Biochemist: The target is a lipocalin-like domain-containing protein from Bacteroidota: MKKLISTFLLTVLLPTFMFCQDATNQTSVKTKTGIIKIEGQWEQLNTAEDSGQTYLKNKEGVIIAVAQNAKKSYPFFDSTKSNDDNLTSFYTWDSDYYKENNFKTAKLKENKALEYIIWKYNDNKADNVFLFASTKNSFLNLLVYTNNWPEAEKIIFLEKTYKLNK
The starting nanobody is: QVQLVESGGGLVQAGGSLRLSCAASGRFFPKQHMGWFRQAPGKERDIVAAITQRRGKTYYADSVKGRFTISRDNAKNTVYLQMNSLKPEDTAVYYCNAVGFTHSDYGEPTSWGQGTQVTVSS

Predicted structure:
């Protein structure tokens, strides 16, 4: 019995985990609508079934999350409206939720040409900084959650990650 | 951990009405936008209606607009779907769940419940 448990654990951990850390210094995250590449070595934690967010952590203890879901799965999506209008609705849907729950929120940056919005809320422990983007058929949600990086570094990381997958 | 239990389904003739309920169990109540979804045989699960947490703003799929009404009772931690003028095309298993938002530390993930069957005969 203990031999089987040890053999199974060793087999499952060694091949899969080691191949996720390739020489390009990137981590790949599977989402509902595709794969998102992230610079650096990130350990995958859990995936939330409702939002599709996959949480990851690096050696420094920085938390990030990635979700990419079909646009039509969101109740605010309106195929008769522009991509910019639908991206604004995506931002409003989530940011209004936190505002209604008495968290401080702020829009930090908007790039209409590249179709993304960067915004944050503070959960009384740290800033949750998001990049929300519109792709062809999906909305992308990236999160950085850490007290170890200044806000400018969080924004740079988010923009770099989005551009890497554009 | 939030558990979601759907009820109120059944067999009804076309033109009839049903009222579905979605109860959240446990001490932790959902502080989320909530929605009703449905899955017909051989199809993907699609959103039907959604309601925001505090202001109660509602959204509906075009196929049900004007016939279905979503509501919530925060005192009972319950979300409802009033379905009127039912059509055979509304036949599906109906589920409730939280509808898309993100955070690292707020709220617990929800899982799909068993759903409640709605069958509309012609």
């Amino acid at each position: 019995m203990k031999k089987l448990i040890s053999t199974f654990l060793l087999t499952v951990l060694l091949p899969t985990f080691m191949f996720c850390q390739d020489a390009t210094n990137q981590t790949s995250v599977k989402t509902k609508t595709g794969i998102i590449k992230i610079e650096g070595q990130w350990e995958q934690l859990n995936t939330a079934e409702d939002s599709g967010q996959t949480y990851l952590k690096n050696k420094e203890g920085v938390i990030i999350a990635v979700a990419q879901n079909a646009k039509k799965s969101y109740p605010f999506f309106d195929s008769t409206k522009s991509n910019d209008d639908n991206l604004t609705s995506f931002y409003t849907w989530d940011s209004d939720y936190y505002k209604e729950n008495n968290f401080k929120t702020a829009k930090l940056k908007e790039n209409k040409a590249l179709e993304y919005i960067i915004w944050k809320y503070n959960d009384n422990k740290a800033d949750n900084v998001f990049l929300f983007a519109s792709t062809k058929n999906s909305f992308l949600n990236l999160l950085v959650y850490t007290n170890n990086w200044p806000e400018a570094e969080k924004i740079i990381f988010l923009e770099k990650t989005y551009k890497l997958n554009k | 951990q939030v558990q979601l239990v759907e009820s109120g389904g059944g067999l009804v003739q076309a033109g009839g009405s049903l009222r579905l309920s979605c109860a959240a169990s446990g001490r932790f109540f959902p502080k989320q936008h909530m929605g009703w979804f449905r899955q017909a045989p051989g199809k993907e699960r699609d959103i039907v209606a959604a309601i925001t947490q505090r202001r109660g703003k509602t959204y509906y799929a075009d196929s049900v607009k004007g016939r279905f009404t979503i509501s919530r009772d925060n005192a009972k931690n319950t979300v409802y779907l009033q379905m009127n003028s039912l059509k055979p095309e509304d036949t599906a298993v109906y589920y409730c769940n939280a509808v898309g938002f993100t955070h690292s530390d707020y709220g617990e993930p929800t899982s799909w419940g068993q759903g409640t069957q709605v069958t509309v005969s012609s």

Structural biologist: All structures and binding outcomes here are computational predictions, not measurements.

Biochemist: I need a binder at least as good as the starting baseline. Does R54W+N97D, numbered sequentially along the nanobody, clear that bar?

Structural biologist: No, it is predicted to fall short. Binder R54 in CDR2 hydrogen-bonds with target E100, while binder N97 only grazes target D50. Losing arginine beside one acid and adding aspartate near another could both hurt, but the variant has no reliable pose.

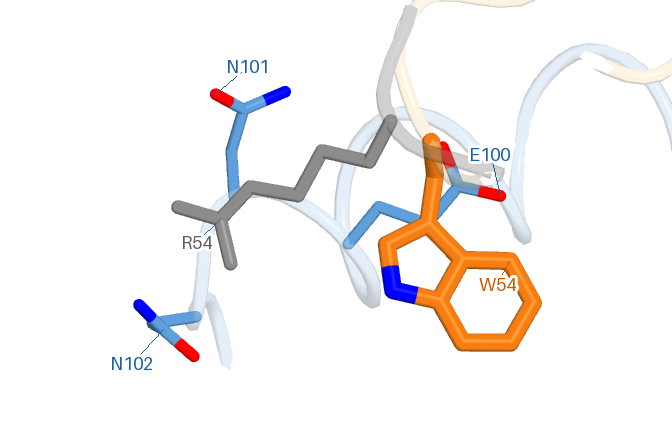
R54W overlaid on the earlier pose near target E100, N101 and N102, with the old side chain gray, the new orange and target residues blue. Throughout, dashed lines are the polar contacts of just the one model drawn; the text follows the consensus of the predictions, so the two can differ.

Biochemist: Could Q53L+Y59Q boost binding?

Structural biologist: No, it likely reduces predicted binding. In CDR2, Q53 hydrogen-bonds to target N101, and Y59 rests against target P75, F76 and W93. Leucine cannot make that bond and glutamine lacks the ring, though the new placement is uncertain.

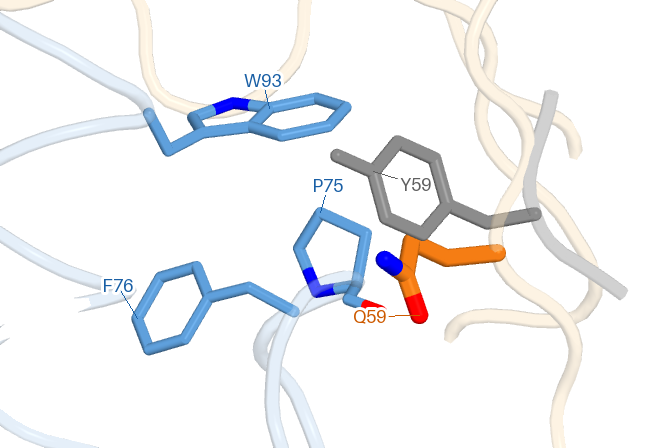
Y59Q beside target P75, F76 and W93.

Biochemist: Does S104W+Y106S make the association less stable?

Structural biologist: No, predicted stability is about the same, so the baseline stays. In CDR3, S104 hydrogen-bonds to target N128 and meets Y145, while Y106 brushes target Y121. With no dependable pose, the tie is unexplained.

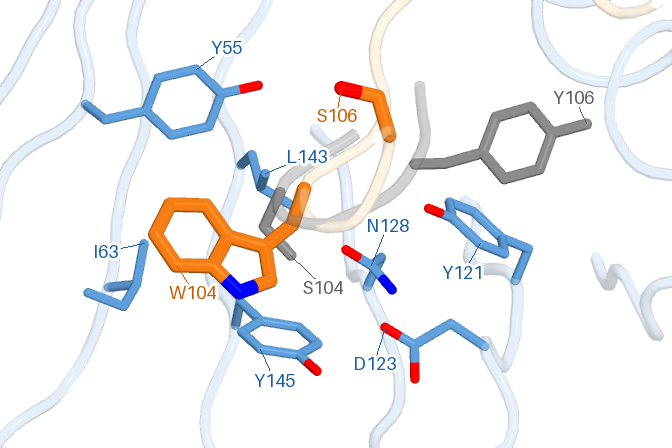
S104W+Y106S near target Y55, Y121, N128 and Y145.

Biochemist: What is the expected affinity change for H33M+Y106K?

Structural biologist: A predicted decrease. H33 in CDR1 lies against target W93 and Y97 and hydrogen-bonds to the W93 backbone. Methionine cannot donate that bond, but the pose is unresolved and the lysine may also matter.

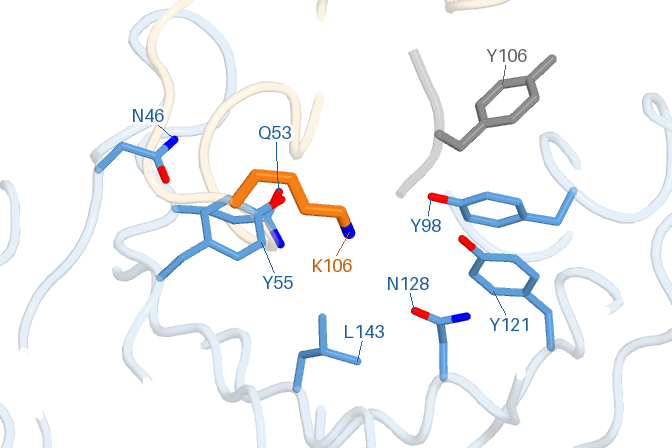
Y106K overlaid on the earlier pose near target N46, Y55 and Y121.

Biochemist: Does F101V+T102N favour binding or disfavour it?

Structural biologist: It strongly favours predicted binding and becomes the baseline. In CDR3, F101 meets only target Y97, whereas the smaller valine nestles against D94, Y97 and Y98. Binder N102 keeps threonine's contacts with target Q53, Y98, F130 and N141, adds F132, and hydrogen-bonds to D94 and N141. A snugger fit and an amide that both donates and accepts bonds could each contribute.

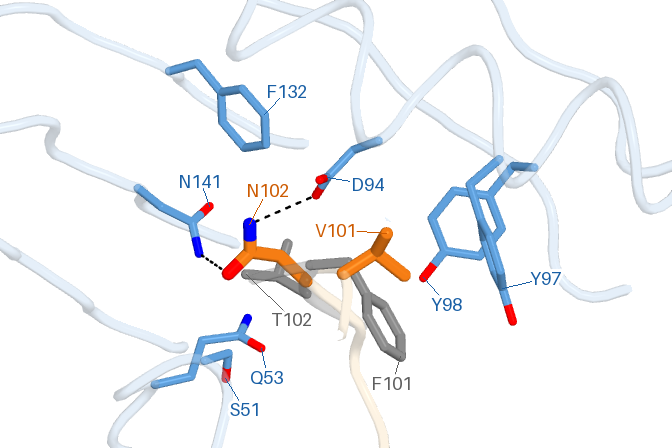
F101V+T102N among target D94, Y97, Y98, F132 and N141.

Biochemist: Is binding worse or better with Q53P+E108Q?

Structural biologist: Better in the model, so both mutations carry forward. Binder Q53 touches target Y97 and hydrogen-bonds to E100 and N101, yet proline merely skims E100. Binder position 108 has no lasting contact either way, and framework I47 regains target P75. The contacts hardly explain the gain; a stiffer CDR2 or less negative charge might.

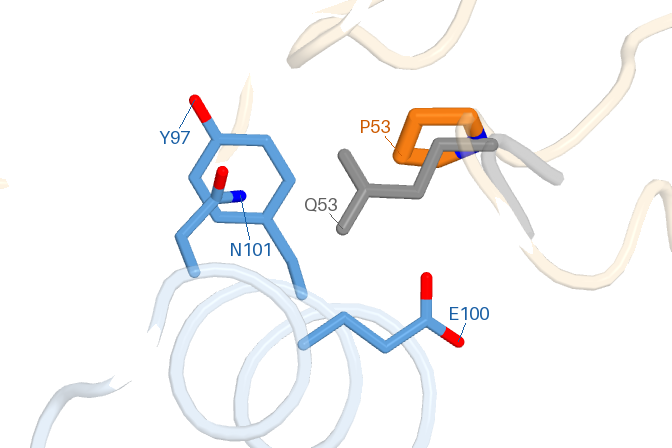
Q53P near target Y97, E100 and N101.

Biochemist: Does H103I+S104Q at least match the new baseline?

Structural biologist: No, it is predicted to fall far short. Binder H103 hydrogen-bonds to target Q53 and Y55, and binder S104 to target N128. Branched isoleucine or longer glutamine might disturb this stretch of CDR3, but no trustworthy pose emerges.

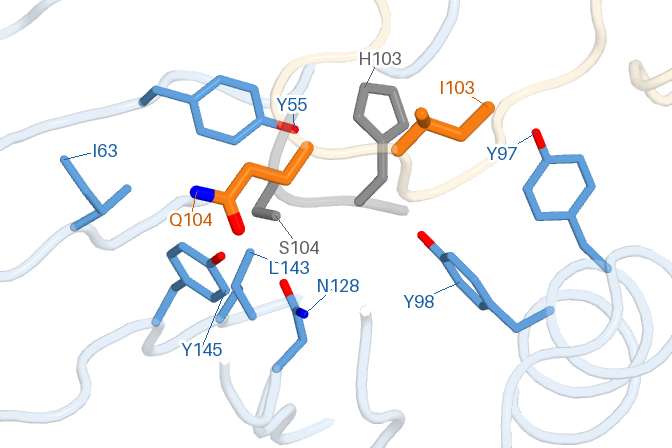
H103I+S104Q near target Y55, Y98, N128 and Y145.

Biochemist: Could R54G+H103Y strengthen binding?

Structural biologist: No, predicted binding drops sharply. Glycine removes the arginine that bonds to the target's E100 backbone, and tyrosine brings a larger ring beside target Q53 and Y55. Either could be responsible, and the pose is too uncertain to tell.

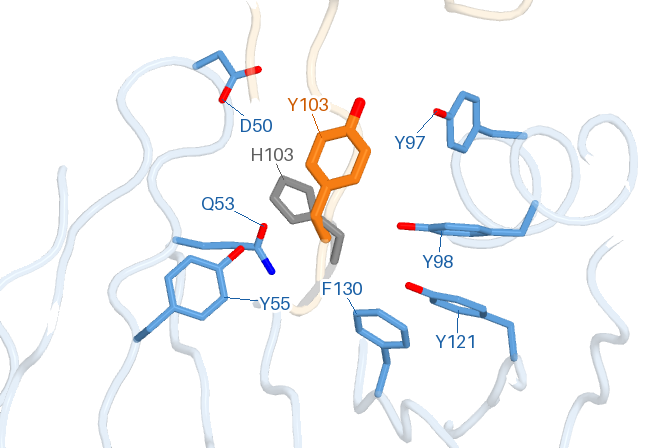
H103Y near target Q53, Y55 and Y98.

Biochemist: Does R55T+H103G destabilise the complex?

Structural biologist: No, computed stability is about level, and neither mutation is kept. Binder T55 hydrogen-bonds to target E100, which arginine scarcely reaches. Binder G103 loses histidine's side-chain bond to target Y55 but keeps the backbone bonds to Q53 and Y55, suggesting that the backbone does most of the work here.

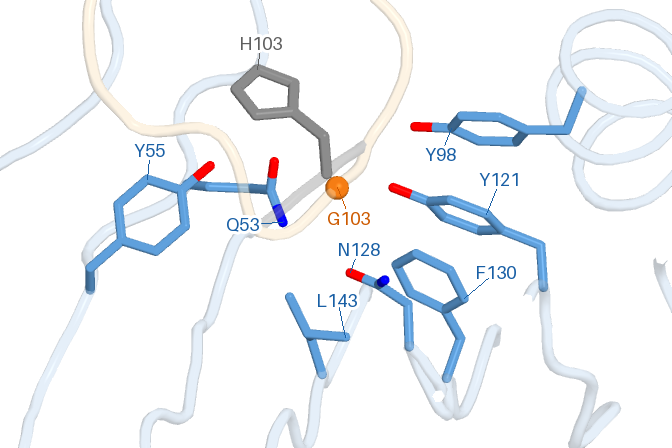
H103G near target Q53, Y55 and Y98.

Biochemist: How is affinity expected to change with K31T+V101G?

Structural biologist: A large decrease is predicted. In CDR1, T31 keeps lysine's backbone bond to target N101. Glycine, however, gives up valine's fit against target D94, Y97 and Y98, and neighbouring binder N102 loses its backbone bond to D94. I suspect the emptied space and looser loop, though the mutations come together.

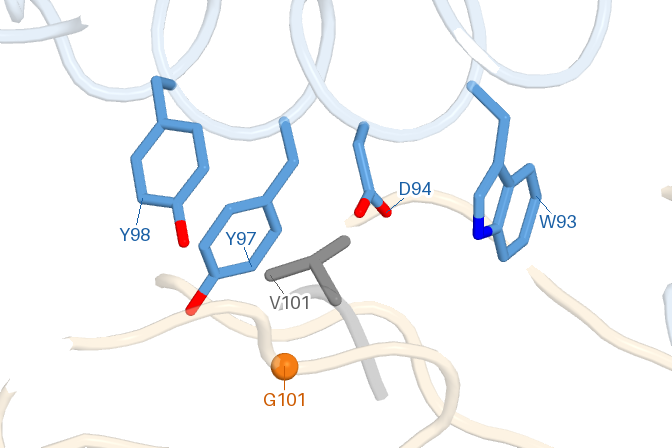
V101G beside target W93, D94, Y97 and Y98.

Biochemist: Does Y59H+D105F help or hinder binding?

Structural biologist: It hinders predicted binding. Binder H59 still meets target P75, F76 and W93, and binder F105, like the aspartate, only brushes target Y55. Binder Y106 loses its packing with target N46. The smaller, more polar histidine may cover its hydrophobic patch less well, but the contacts say little.

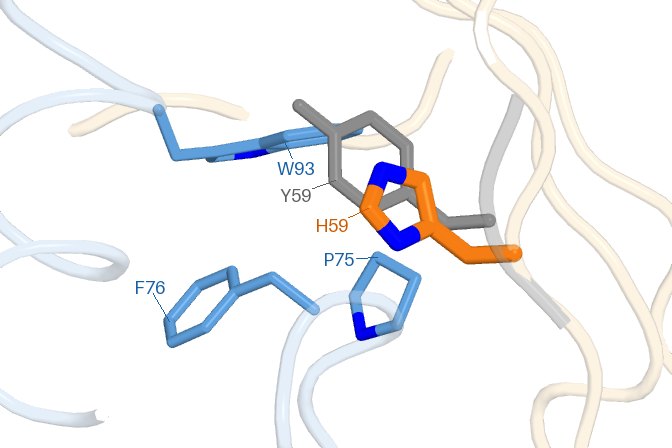
Y59H against target P75, F76 and W93.

Biochemist: Is binding worse or better with Q32Y+Y106E?

Structural biologist: Much worse in the prediction, with no convincing pose. Binder Q32 hardly reaches target Y97, but in this baseline binder Y106 lies across target L45, N46, Y55 and I63. Charged glutamate would plausibly suit that largely hydrophobic surface poorly.

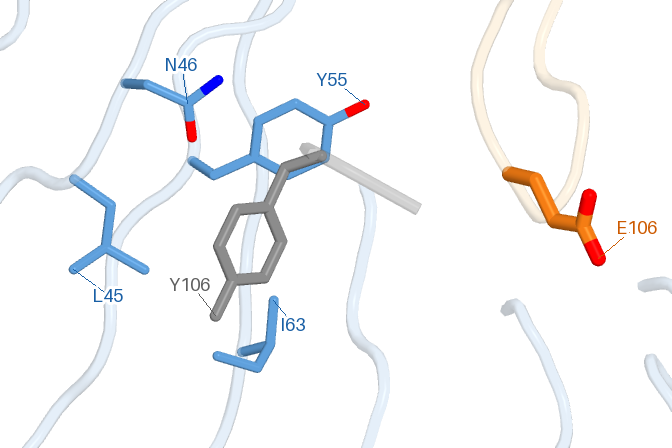
Y106E overlaid on the earlier pose near target L45, N46, Y55 and I63.

Biochemist: Does V99F+N102Q hold up against the baseline?

Structural biologist: No, it is predicted to fall well short. Binder F99 meets target P75 and W93, as valine does. Binder Q102 loses asparagine's hydrogen bonds to target D94, Y98 and N141, while binder S104 and Y106 lose backbone bonds too. One extra methylene may misplace the amide and unsettle CDR3.

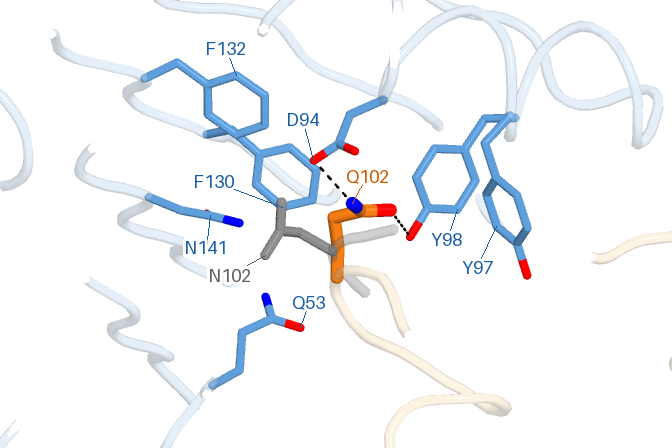
N102Q among target Q53, D94, Y98, F130 and N141.

Biochemist: Could G100R+N102R boost binding?

Structural biologist: No, it likely weakens modelled binding greatly. Where glycine makes little contact, binder R100 reaches target D50, S51, N69 and Y74, but approaches the like-charged target K32. Binder R102 bonds to target Y55 while abandoning D94 and N141. Repulsion and bulk may outweigh the new contacts.

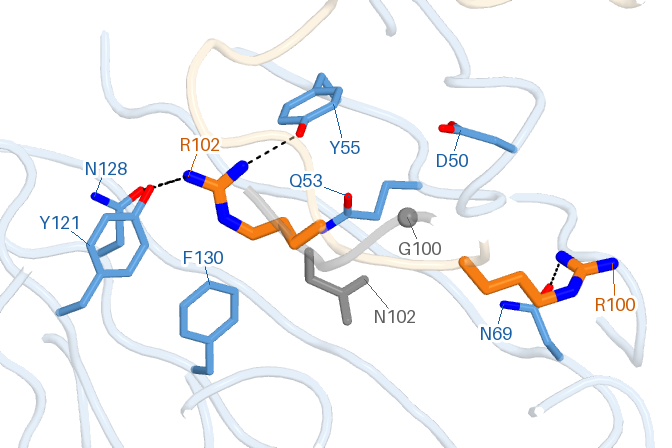
G100R+N102R near target D50, Q53, Y55, N69 and F130.

Biochemist: Does V101Y+S104M make the association less stable?

Structural biologist: Yes, far less stable in the model. Binder Y101 leaves valine's niche at target D94, Y97 and Y98 for S51. Binder M104 trades serine's contacts with target N128 and Y145 for target F103. Both larger side chains seem unable to sit where the small ones do.

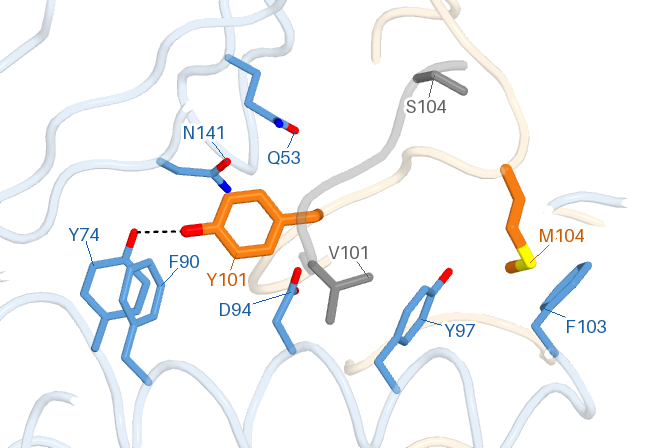
V101Y+S104M near target D94, Y97, F103 and N141.

Biochemist: What affinity change is expected for V99F+P109Y?

Structural biologist: A predicted increase, making this the baseline. Binder F99 keeps valine's partners, target P75 and W93. Binder Y109 lies against target A48 and E49, where proline has no steady contact, and binder T110 gains a backbone bond to target D50. The wider CDR3 footprint may help, though neither mutation is isolated. Since F99 is tolerated here, N102Q looks the likelier cause of the earlier loss.

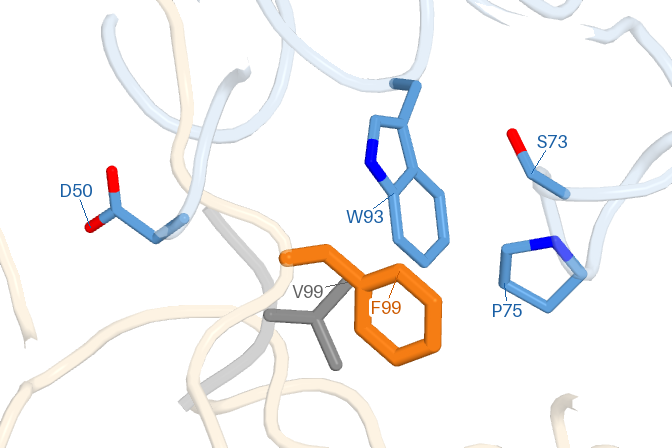
V99F beside target D50, S73, P75 and W93.

Biochemist: Does R55T+S104R favour binding or disfavour it?

Structural biologist: It strongly disfavours predicted binding. Binder T55 gains a hydrogen bond to target E100. Binder R104 still reaches target N128 and Y145, and adds Y55 and a salt bridge to D123. But binder N102 loses its hydrogen bonds to target D94, so accommodating arginine may pull the loop off a more valuable anchor.

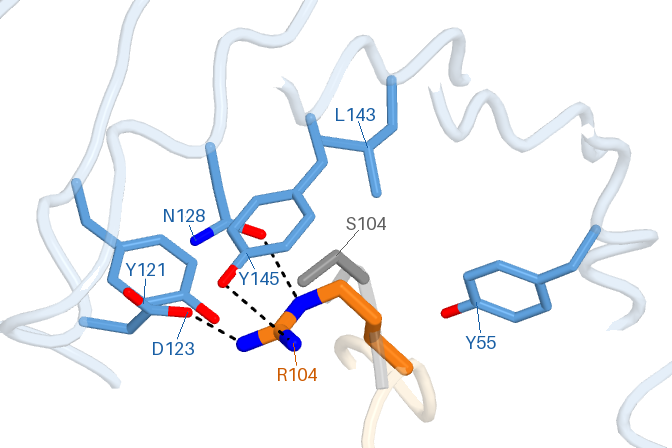
S104R among target Y55, D123, N128 and Y145.

Biochemist: Is binding worse or better with H103G+Y106E?

Structural biologist: Worse, by prediction. Binder G103 keeps the backbone bonds to target Q53 and Y55, but binder E106 leaves tyrosine's patch at target L45, N46 and Y55 for M1 and K2. The pose shifts, and binder V101 loses target D94 and Y98. H103G appears tolerable in an earlier design, so I suspect the glutamate.

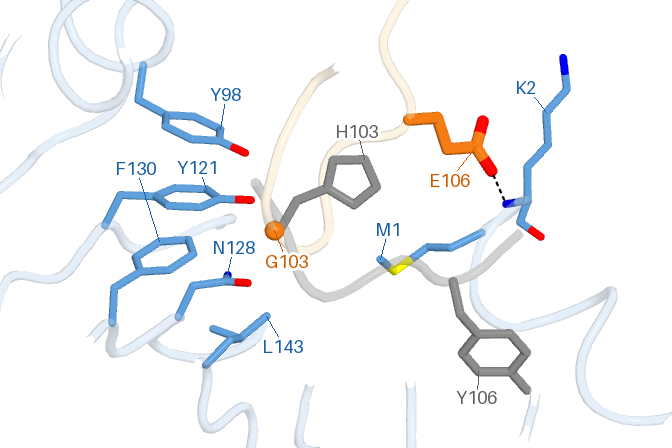
H103G+Y106E with target M1, K2, Y98 and N128.

Biochemist: Which design is best overall?

Structural biologist: The one carrying Q53P+V99F+F101V+T102N+E108Q+P109Y, with a confidently modelled interface and far better predicted binding than the start: QVQLVESGGGLVQAGGSLRLSCAASGRFFPKQHMGWFRQAPGKERDIVAAITPRRGKTYYADSVKGRFTISRDNAKNTVYLQMNSLKPEDTAVYYCNAFGVNHSDYGQYTSWGQGTQVTVSS

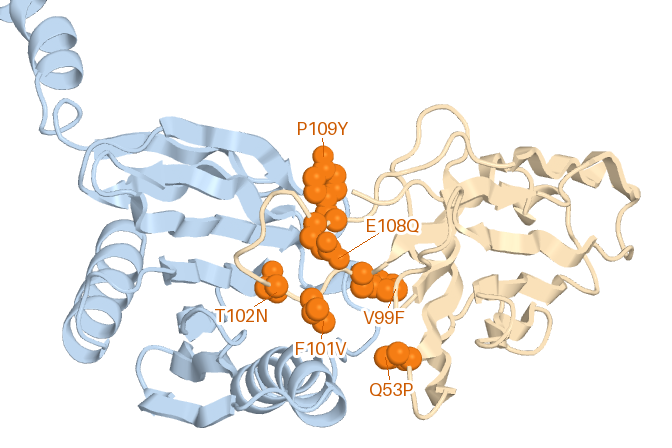
The final complex, with the target pale blue, the binder pale orange and the side chains that differ from the start as orange spheres.

Biochemist: What does this target want from a binder?

Structural biologist: The predictions favour a closely fitted CDR3. That means compact, hydrophobic V101 against target D94, Y97 and Y98, then N102, whose short amide bonds to target D94 and N141. Binder position 103 mainly supplies backbone bonds to target Q53 and Y55, and small, polar S104 suits target N128.

Around that core they favour rings: binder Y59 and F99 on target P75 and W93, H33 at target W93, Y106 on target L45, N46 and Y55, and Y109 on target A48 and E49. Binder R54 holds target E100.

With the caveat that mutations come in pairs, the predictions argue against glycine or tyrosine at binder position 101, longer side chains at 102, most enlargements at 103 and 104, and charge at 106. New contacts, even a salt bridge, do not appear to repay losing the hydrogen bonds to target D94.